User: The target is an RNA polymerase sigma factor from the Bacteroidota/Chlorobiota group.

Target sequence: MLRVKDGDLAQLGVLFDRYSLRLYSFFVRHTGRRDVSEDLVQDVFLRILKYRASFRGDAPFTVWMYQMARNVASDHFTKWKNEHPMEEGTADRMESDDRIHDMLVEREEHRLLHKALALLTPEKREVLLLSRFEELTYEEIGKIVQAPVGTIKARVHYALKDLRRAYDELSGRRPDSAATSLNGD

Starting minibinder: MDPDDLITGYRLAYGRKLFHAALAALEELEDDGDDDDDEKLDEVIKKYFYFRSIFKKIIKIFTLIIFFS

Co-folded model of the target and the binder:
């Protein structure tokens, strides 16, 4: 932490190299878009560079970095909502019959997980990603989103429940099956 | 080779190079001993966005060439 103040430009280069790919993955899971996520990583690190003198060193760099990421993502979502109605995408399914290739490149479960994540509220998605993918502690997440640890714990709990429900609905499974013992296996 | 994965790789590598170039430019400017801080930083950041904008135009043209070849 104090190293950012002592030789801050060289240390920012090290921190960029260490964290940029992790942050990219966080943004892809949060926004669902690769091109936007590339820009958001750069915007976060440019803000860190601009405000480096304001870093107090009271908390780990990762807490400060994800605070910036949250602010940058929020600004982007505001601009996106203002200008994007339902898009007539040519997000195009190249209809090729390459089931083997599709299984090697992308898994159906991965696609469904991304769609299920998109159905969560942004607040639930955020804490779920921070806790389960970035492996931050609830105390660290509480500092990032400025909420008590008990609130973070509860929000993660309900985010997981919502994610499971969304995933099951997208996969076509019906929840009212009492036939779990039909196979005497 | 998937073109989208290749283009993503180029964009990430270029973004890294731009950020390190911005850091190097700031180190040279701070060597001067002049005490102007925010304006030098703002100029470096403006140059960063300018080069990123040019790179995005180049990648867009490259992508179109691939689609039409």
């Amino acid at each position: 932490m104090l190293r950012v103040k002592d030789g801050d430009l060289a240390q920012l280069g090290v921190l960029f190299d260490r964290y940029s790919l992790r942050l990219y993955s966080f943004f892809v899971r949060h926004t669902g878009r690769r091109d936007v996520s590339e820009d958001l990583v750069q915007d976060v690190f440019l803000r860190i560079l601009k405000y480096r003198a304001s870093f107090r060193g009271d908390a780990p760099f990762t807490v400060w970095m994800y605070q910036m990421a949250r602010n940058v993502a929020s600004d982007h979502f505001t601009k996106w909502k203002n200008e994007h109605p339902m898009e007539e995408g040519t997000a195009d399914r190249m209809e090729s019959d390459d089931r083997i290739h599709d299984m090697l490149v992308e898994r159906e479960e991965h696609r469904l997980l991304h769609k299920a994540l998109a159905l969560l509220t942004p607040e639930k998605r955020e804490v779920l990603l921070l806790s389960r993918f970035e492996e931050l502690t609830y105390e660290e997440i509480g500092k990032i989103v400025q909420a008590p640890v008990g609130t973070i714990k509860a929000r993660v709990h309900y985010a997981l429940k919502d994610l499971r429900r969304a995933y099951d609905e997208l996969s076509g499974r019906r929840p009212d099956s009492a036939a779990t013992s039909l196979n005497g296996d | 080779m998937d073109p989208d994965d290749l283009i993503t790789g180029y964009r990430l590598a270029y973004g890294r190079k731009l950020f390190h170039a911005a850091l190097a430019a700031l180190e040279e400017l701070e060597d001067d001993g002049d005490d102007d801080d925010d304006e030098k930083l703002d100029e470096v950041i403006k140059k960063y966005f300018y080069f990123r904008s040019i790179f995005k135009k180049i990648i867009k043209i490259f992508t179109l060439i691939i689609f039409f070849s």

Model: All structures and binding effects here are computed from modelled interfaces, not measured.

User: What do the binder replacements Asp5Ser and Glu30Gln do together?

Model: Both sit in the first helix, where Asp5 forms a salt bridge with target Arg34 and Glu30 with target Arg52. Predicted binding is essentially unchanged, so the starting design remains the reference. Ser5 finds no steady partner and Gln30 only grazes the target, suggesting that both bridges are dispensable.

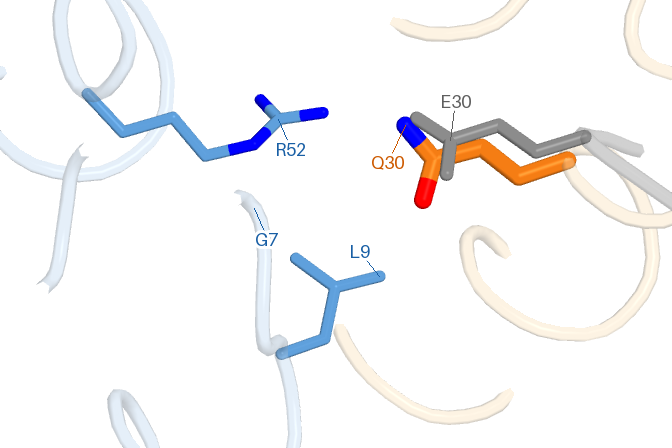
Glu30Gln is shown with the old side chain gray, the new one orange, and target Gly7, Leu9 and Arg52 blue. These views use one predicted model apiece and draw its polar contacts as dashes; a bond that most other predictions lack is treated as absent in the text.

User: What about Gly15Asn?

Model: Gly15, in the same helix, lightly brushes target Phe16 and Gln42. The design underperforms in silico. No reliable binding arrangement emerges; perhaps there is too little room here for asparagine.

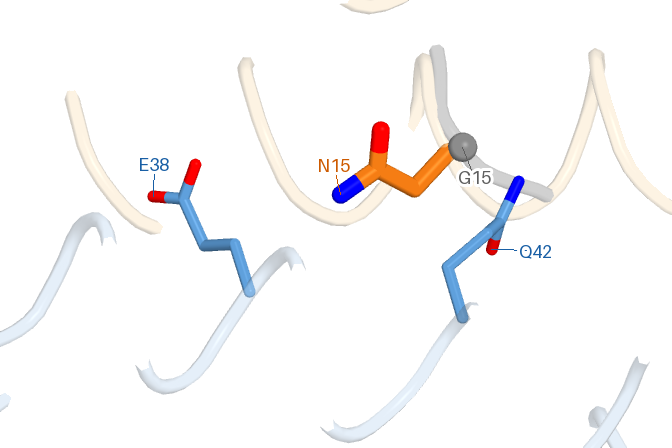
Gly15Asn is shown with target Glu38 and Gln42.

User: And Arg11Lys, Leu23Phe and Glu30Ile?

Model: Arg11 lies against target Glu38 and pairs with its charge, Leu23 nestles among target Leu9, Leu12 and Leu49, and Glu30 bridges to target Arg52. This combination is predicted to diminish binding greatly. Its placement is uncertain. Phenylalanine might crowd the leucine cluster, but the three effects cannot be separated.

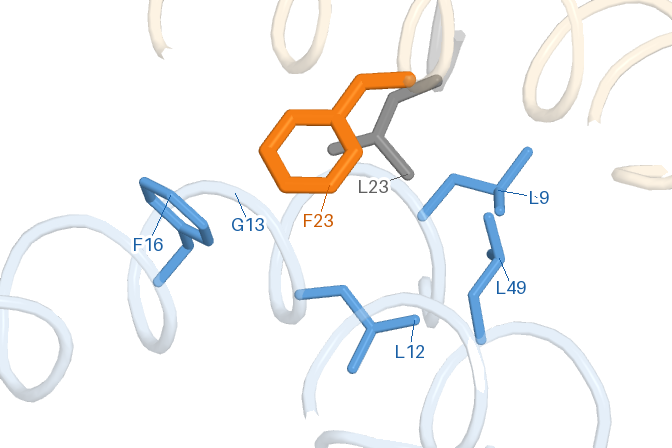
Leu23Phe is overlaid on the reference pose, near target Leu9, Leu12 and Leu49.

User: How does Phe19Tyr with Leu23Met fare?

Model: Phe19 sits against target Phe16, Phe45, Leu46 and Leu49, one helical turn from Leu23 and its leucine partners. The modelled interface deteriorates sharply, leaving no trustworthy pose. A hydroxyl may be costly in such oily surroundings, and flexible methionine may fit less snugly than leucine.

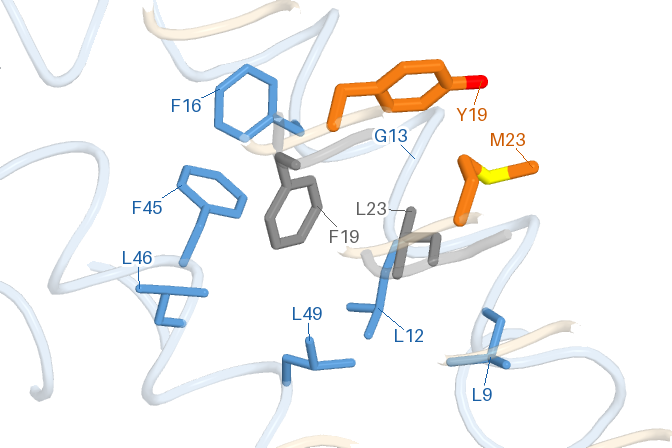
Phe19Tyr and Leu23Met are overlaid on the reference pose, near target Leu12, Phe16, Phe45 and Leu49.

User: Suppose the replacements are Phe19Met, Leu26Phe and Ile45Val?

Model: Phe19 occupies that hydrophobic patch, Leu26 meets target Leu9 and Leu49, and Ile45, in the second helix, rests on target Lys50. The design is far inferior by the score and cannot be placed with confidence. All three stay nonpolar, so shape probably matters as well as hydrophobicity.

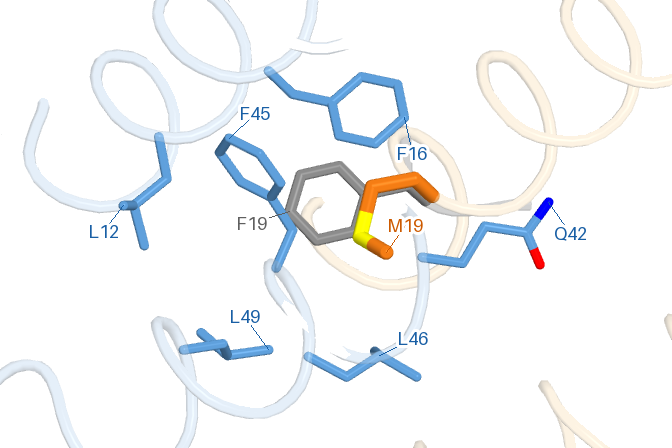
Phe19Met is shown with target Phe16, Phe45, Leu46 and Leu49.

User: What happens with Tyr48Trp?

Model: Tyr48, in the second helix, lies against target Gln42 and Leu46 and hydrogen-bonds to the glutamine. The replacement is expected to reduce affinity. Tryptophan keeps those interactions, but binder Phe19 loses touch with target Leu46, so the larger ring may disturb neighboring packing.

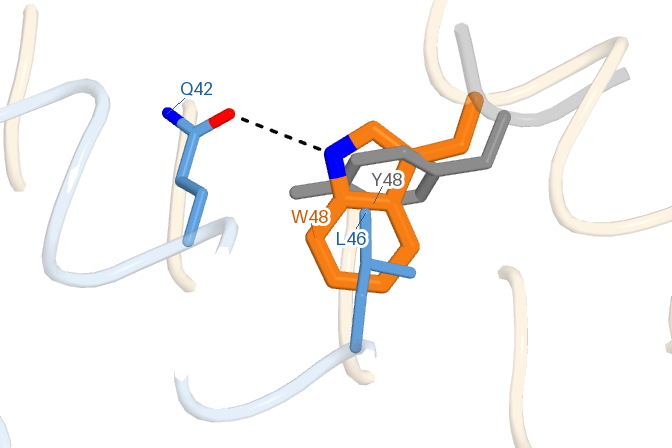
Tyr48Trp is shown with target Gln42 and Leu46.

User: And His20Asn?

Model: His20, in the first helix, covers target Gly13 and hydrogen-bonds to target Asp17. The design underperforms badly in silico, with no dependable pose. Asparagine can also donate hydrogen bonds, but may lack the reach and flat ring needed to serve both partners.

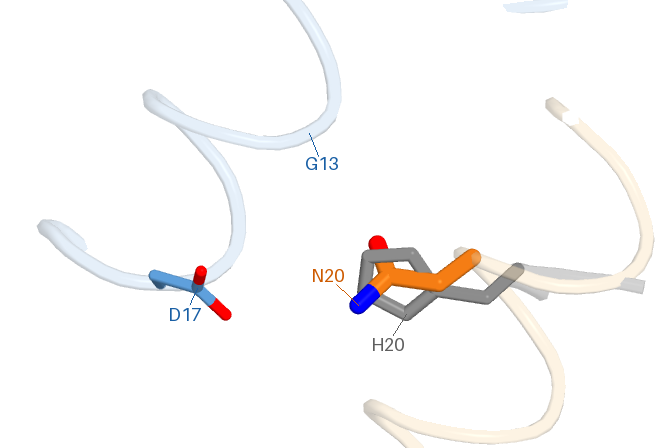
His20Asn is shown with target Gly13 and Asp17.

User: What does Arg16Glu do?

Model: Binder Arg16 leans on target Phe16 and forms a salt bridge with target Asp17. Reversing its charge is predicted to diminish binding severely. The pose becomes uncertain, plausibly because repulsion from the aspartate replaces attraction.

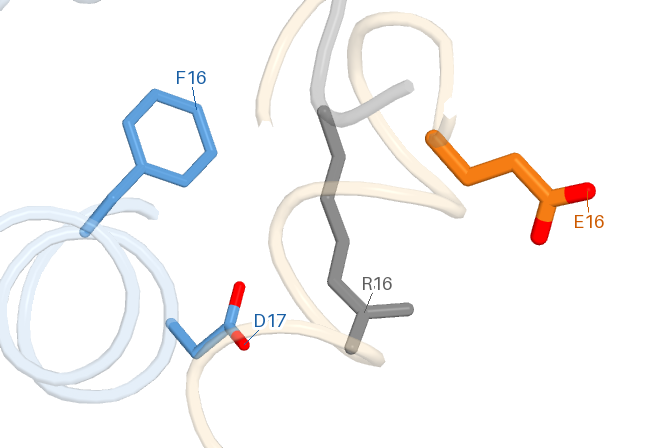
Arg16Glu is overlaid on the reference pose, beside target Phe16 and Asp17.

User: How about Asp4Pro, Phe19Arg and Phe49Pro?

Model: Asp4 only skims target Arg34, Phe19 fills the hydrophobic patch, and Phe49, in the second helix, contacts target Leu46. The modelled interface deteriorates drastically, and no convincing arrangement remains. Burying a charge and putting prolines into helices are both likely liabilities, though neither is tested alone.

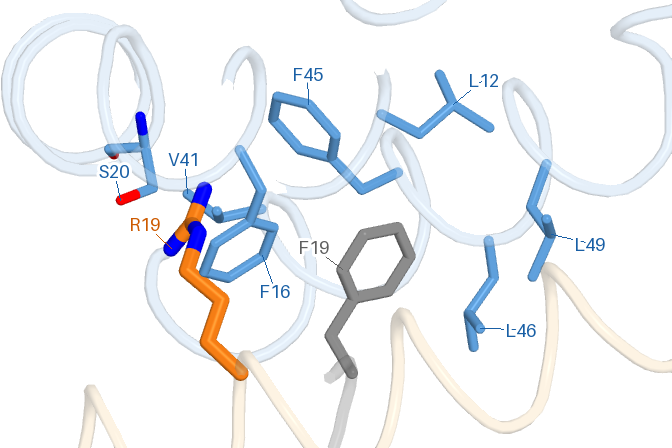
Phe19Arg is overlaid on the reference pose, near target Phe16, Phe45, Leu46 and Leu49.

User: What comes of Leu12Val with Glu30Asp?

Model: Binder Leu12 touches target Tyr24, while Glu30 pairs with target Arg52. This design is inferior by the score, and its pose is unreliable. Both new side chains are shorter and less favorable in a helix, so lost reach or stability could be responsible.

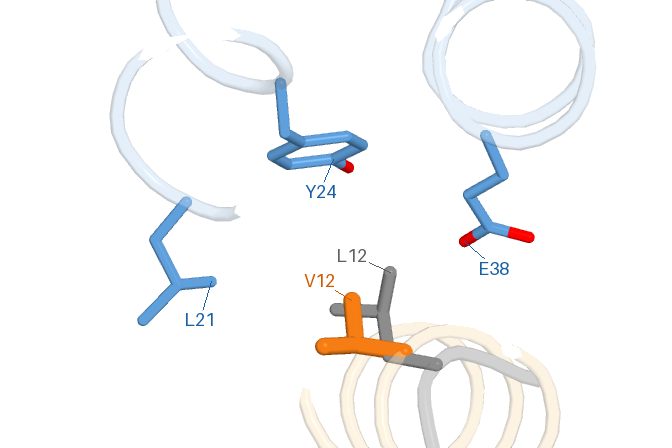
Leu12Val is shown with target Leu21, Tyr24 and Glu38.

User: And Leu23Met with Asp42Gln?

Model: Leu23 sits in the target's leucine cluster, and Asp42, in the second helix, bridges to target Lys50. The pair is expected to reduce affinity markedly, with no clear placement. Both designs containing Met23 fare poorly, which casts suspicion on it, although losing the salt bridge could also contribute.

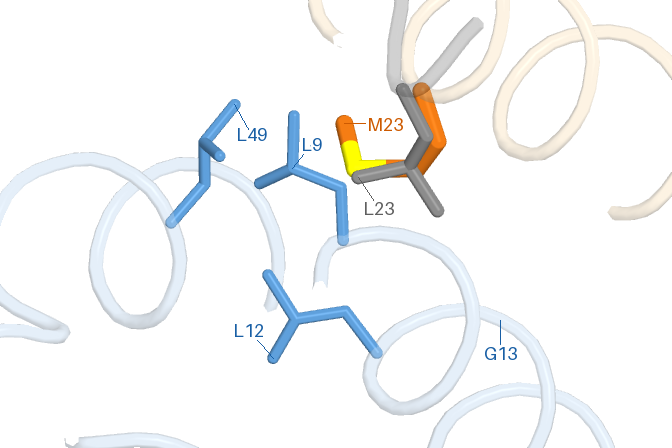
Leu23Met is shown with target Leu9, Leu12, Gly13 and Leu49.

User: What does Leu41Ile change?

Model: Leu41, in the second helix, rests against target Leu49 and Lys50. The design performs about the same in silico, and the reference stays. Isoleucine retains only the lysine contact, while binder Thr8 gains one with target Tyr24, possibly offsetting the loss.

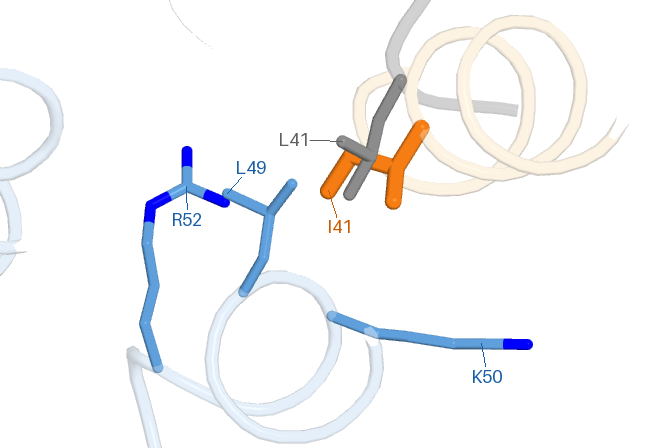
Leu41Ile is shown with target Leu49, Lys50 and Arg52.

User: What about Tyr48Phe?

Model: This removes the hydroxyl from the ring that contacts target Gln42 and Leu46 and hydrogen-bonds to the former. It is predicted to boost binding, and the design becomes the reference. Phe48 keeps both packing partners without the hydrogen bond. Elsewhere, binder Thr8 and Arg16 settle against target Tyr24 and Asp17 respectively, while Phe19 loses target Leu49. Given the tryptophan result, a compact ring seems to matter more than hydrogen bonding.

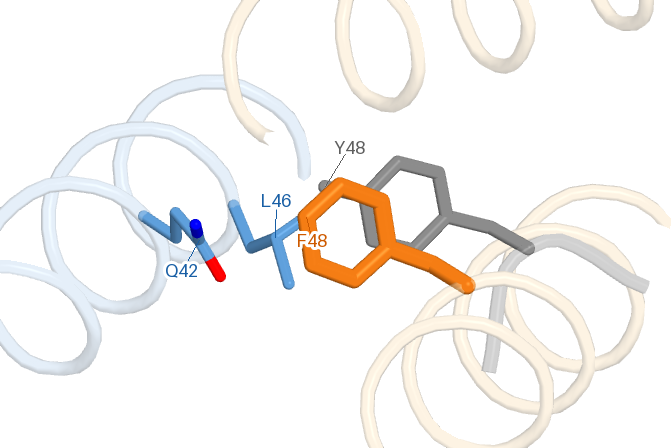
Tyr48Phe is shown with target Gln42 and Leu46.

User: On that reference, what do Leu12Arg and Phe49Tyr do?

Model: Binder Leu12 contacts target Tyr24, and Phe49 contacts target Leu46. The modelled interface improves, so both are carried forward. Arg12 reaches target Leu21 and Glu38, taking over the salt bridge to that glutamate from binder Arg11, which now meets target Asp35. Tyr49 keeps its leucine contact and adds a hydrogen bond to target Asp43. Binder Lys56 also draws against target Asp39, while Arg16 eases away from target Asp17. Both replacements plausibly suit this acidic surface, but their contributions are not isolated.

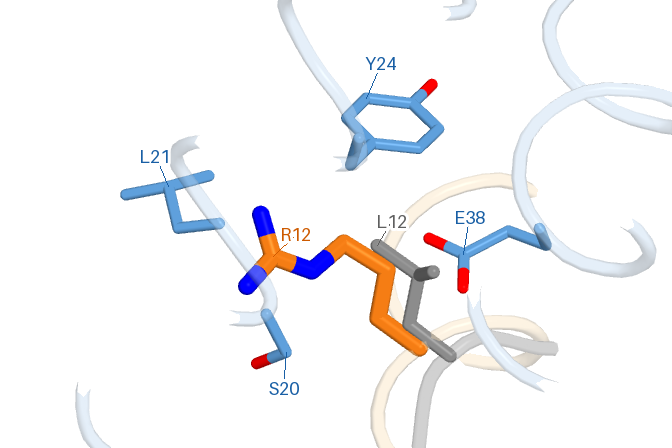
Leu12Arg is shown with target Ser20, Leu21, Tyr24 and Glu38.

User: And Phe48Arg?

Model: Phe48 lies against target Gln42 and Leu46. The replacement is expected to reduce affinity substantially, and the model finds no secure pose. Despite nearby acids, a flexible, charged side chain probably cannot reproduce the ring's packing.

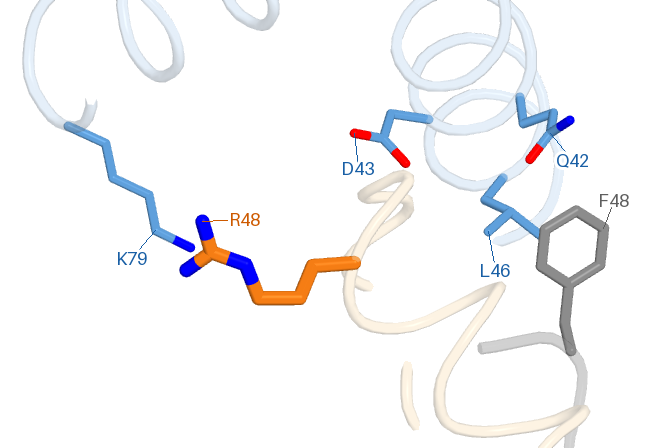
Phe48Arg is overlaid on the reference pose, near target Gln42, Asp43 and Leu46.

User: How do Thr8Asp, Glu30Leu and Lys56Asn fare?

Model: In the reference, Thr8 grazes target Tyr24, Arg34 and Glu38, Glu30 bridges to target Arg52, and Lys56, in the second helix, bridges to target Asp39. The design is superior by the score and becomes the reference. Asp8 lies against target Arg34 and forms a salt bridge, Leu30 only brushes target Arg52, and Asn56 hydrogen-bonds to target Asp39. The new charge pair may help, but the credit belongs to the set.

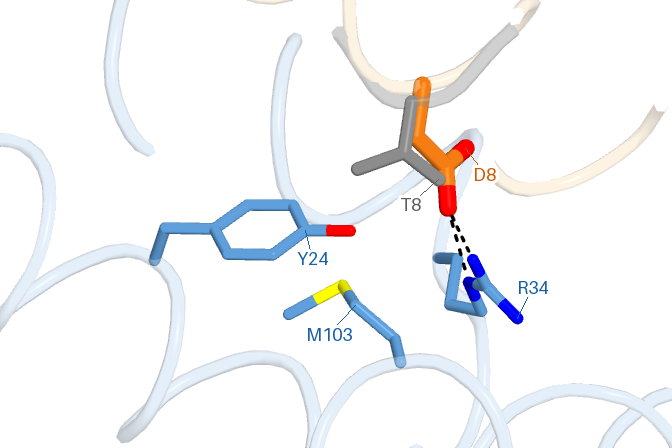
Thr8Asp is shown with target Tyr24, Arg34 and Met103.

User: What happens with Arg52Tyr?

Model: Binder Arg52, in the second helix, forms salt bridges with target Asp39 and Asp43, and hydrogen-bonds to target Gln42 and the Asp39 backbone. The design underperforms heavily in silico, without a credible pose. Neutral tyrosine presumably cannot sustain that network.

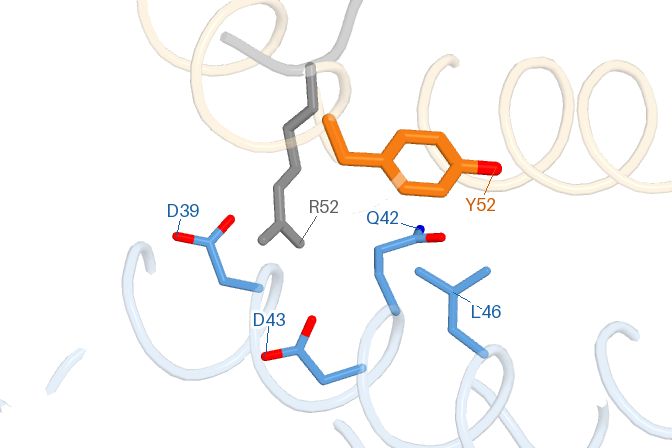
Arg52Tyr is shown with target Asp39, Gln42, Asp43 and Leu46.

User: Which design is best overall?

Model: The one carrying Thr8Asp, Leu12Arg, Glu30Leu, Tyr48Phe, Phe49Tyr and Lys56Asn. It is far superior to the start by the score, with a confidently modelled interface.

Final sequence: MDPDDLIDGYRRAYGRKLFHAALAALEELLDDGDDDDDEKLDEVIKKFYYFRSIFNKIIKIFTLIIFFS

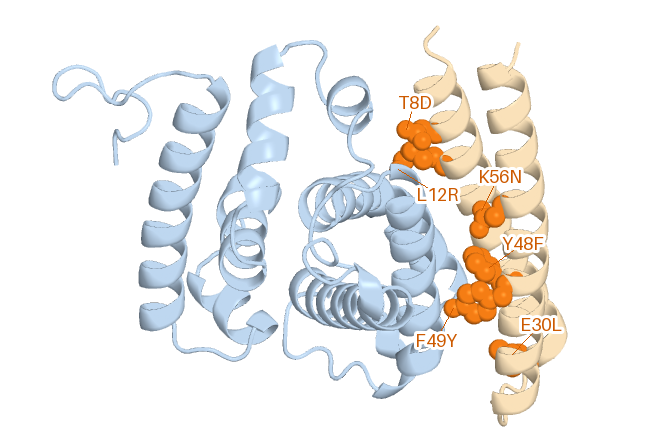
The final complex shows the target in pale blue, the binder in pale orange, and side chains differing from the start as orange spheres.

User: What does this target want from a binder?

Model: The predictions favor well-fitted hydrophobic side chains flanked by polar anchors. Binder Phe19, Leu23 and Leu26 cover the patch around target Leu9, Leu12, Phe16, Phe45, Leu46 and Leu49, though they are only tested in combinations. Position 48 prefers phenylalanine against target Gln42 and Leu46, and position 15 seems best left as glycine.

Single replacements support keeping binder Arg16 and His20 facing target Asp17, and binder Arg52 facing target Asp39 and Asp43. Asp8, Arg12, Tyr49 and Asn56 are favored within their sets, although the Arg12 salt bridge and Tyr49 hydrogen bond are absent from the final model. Positions 5, 30 and 41 tolerate some change.

The predictions argue against reshaping the hydrophobic center or adding charge to it, removing the polar anchors, and probably putting proline in the helices.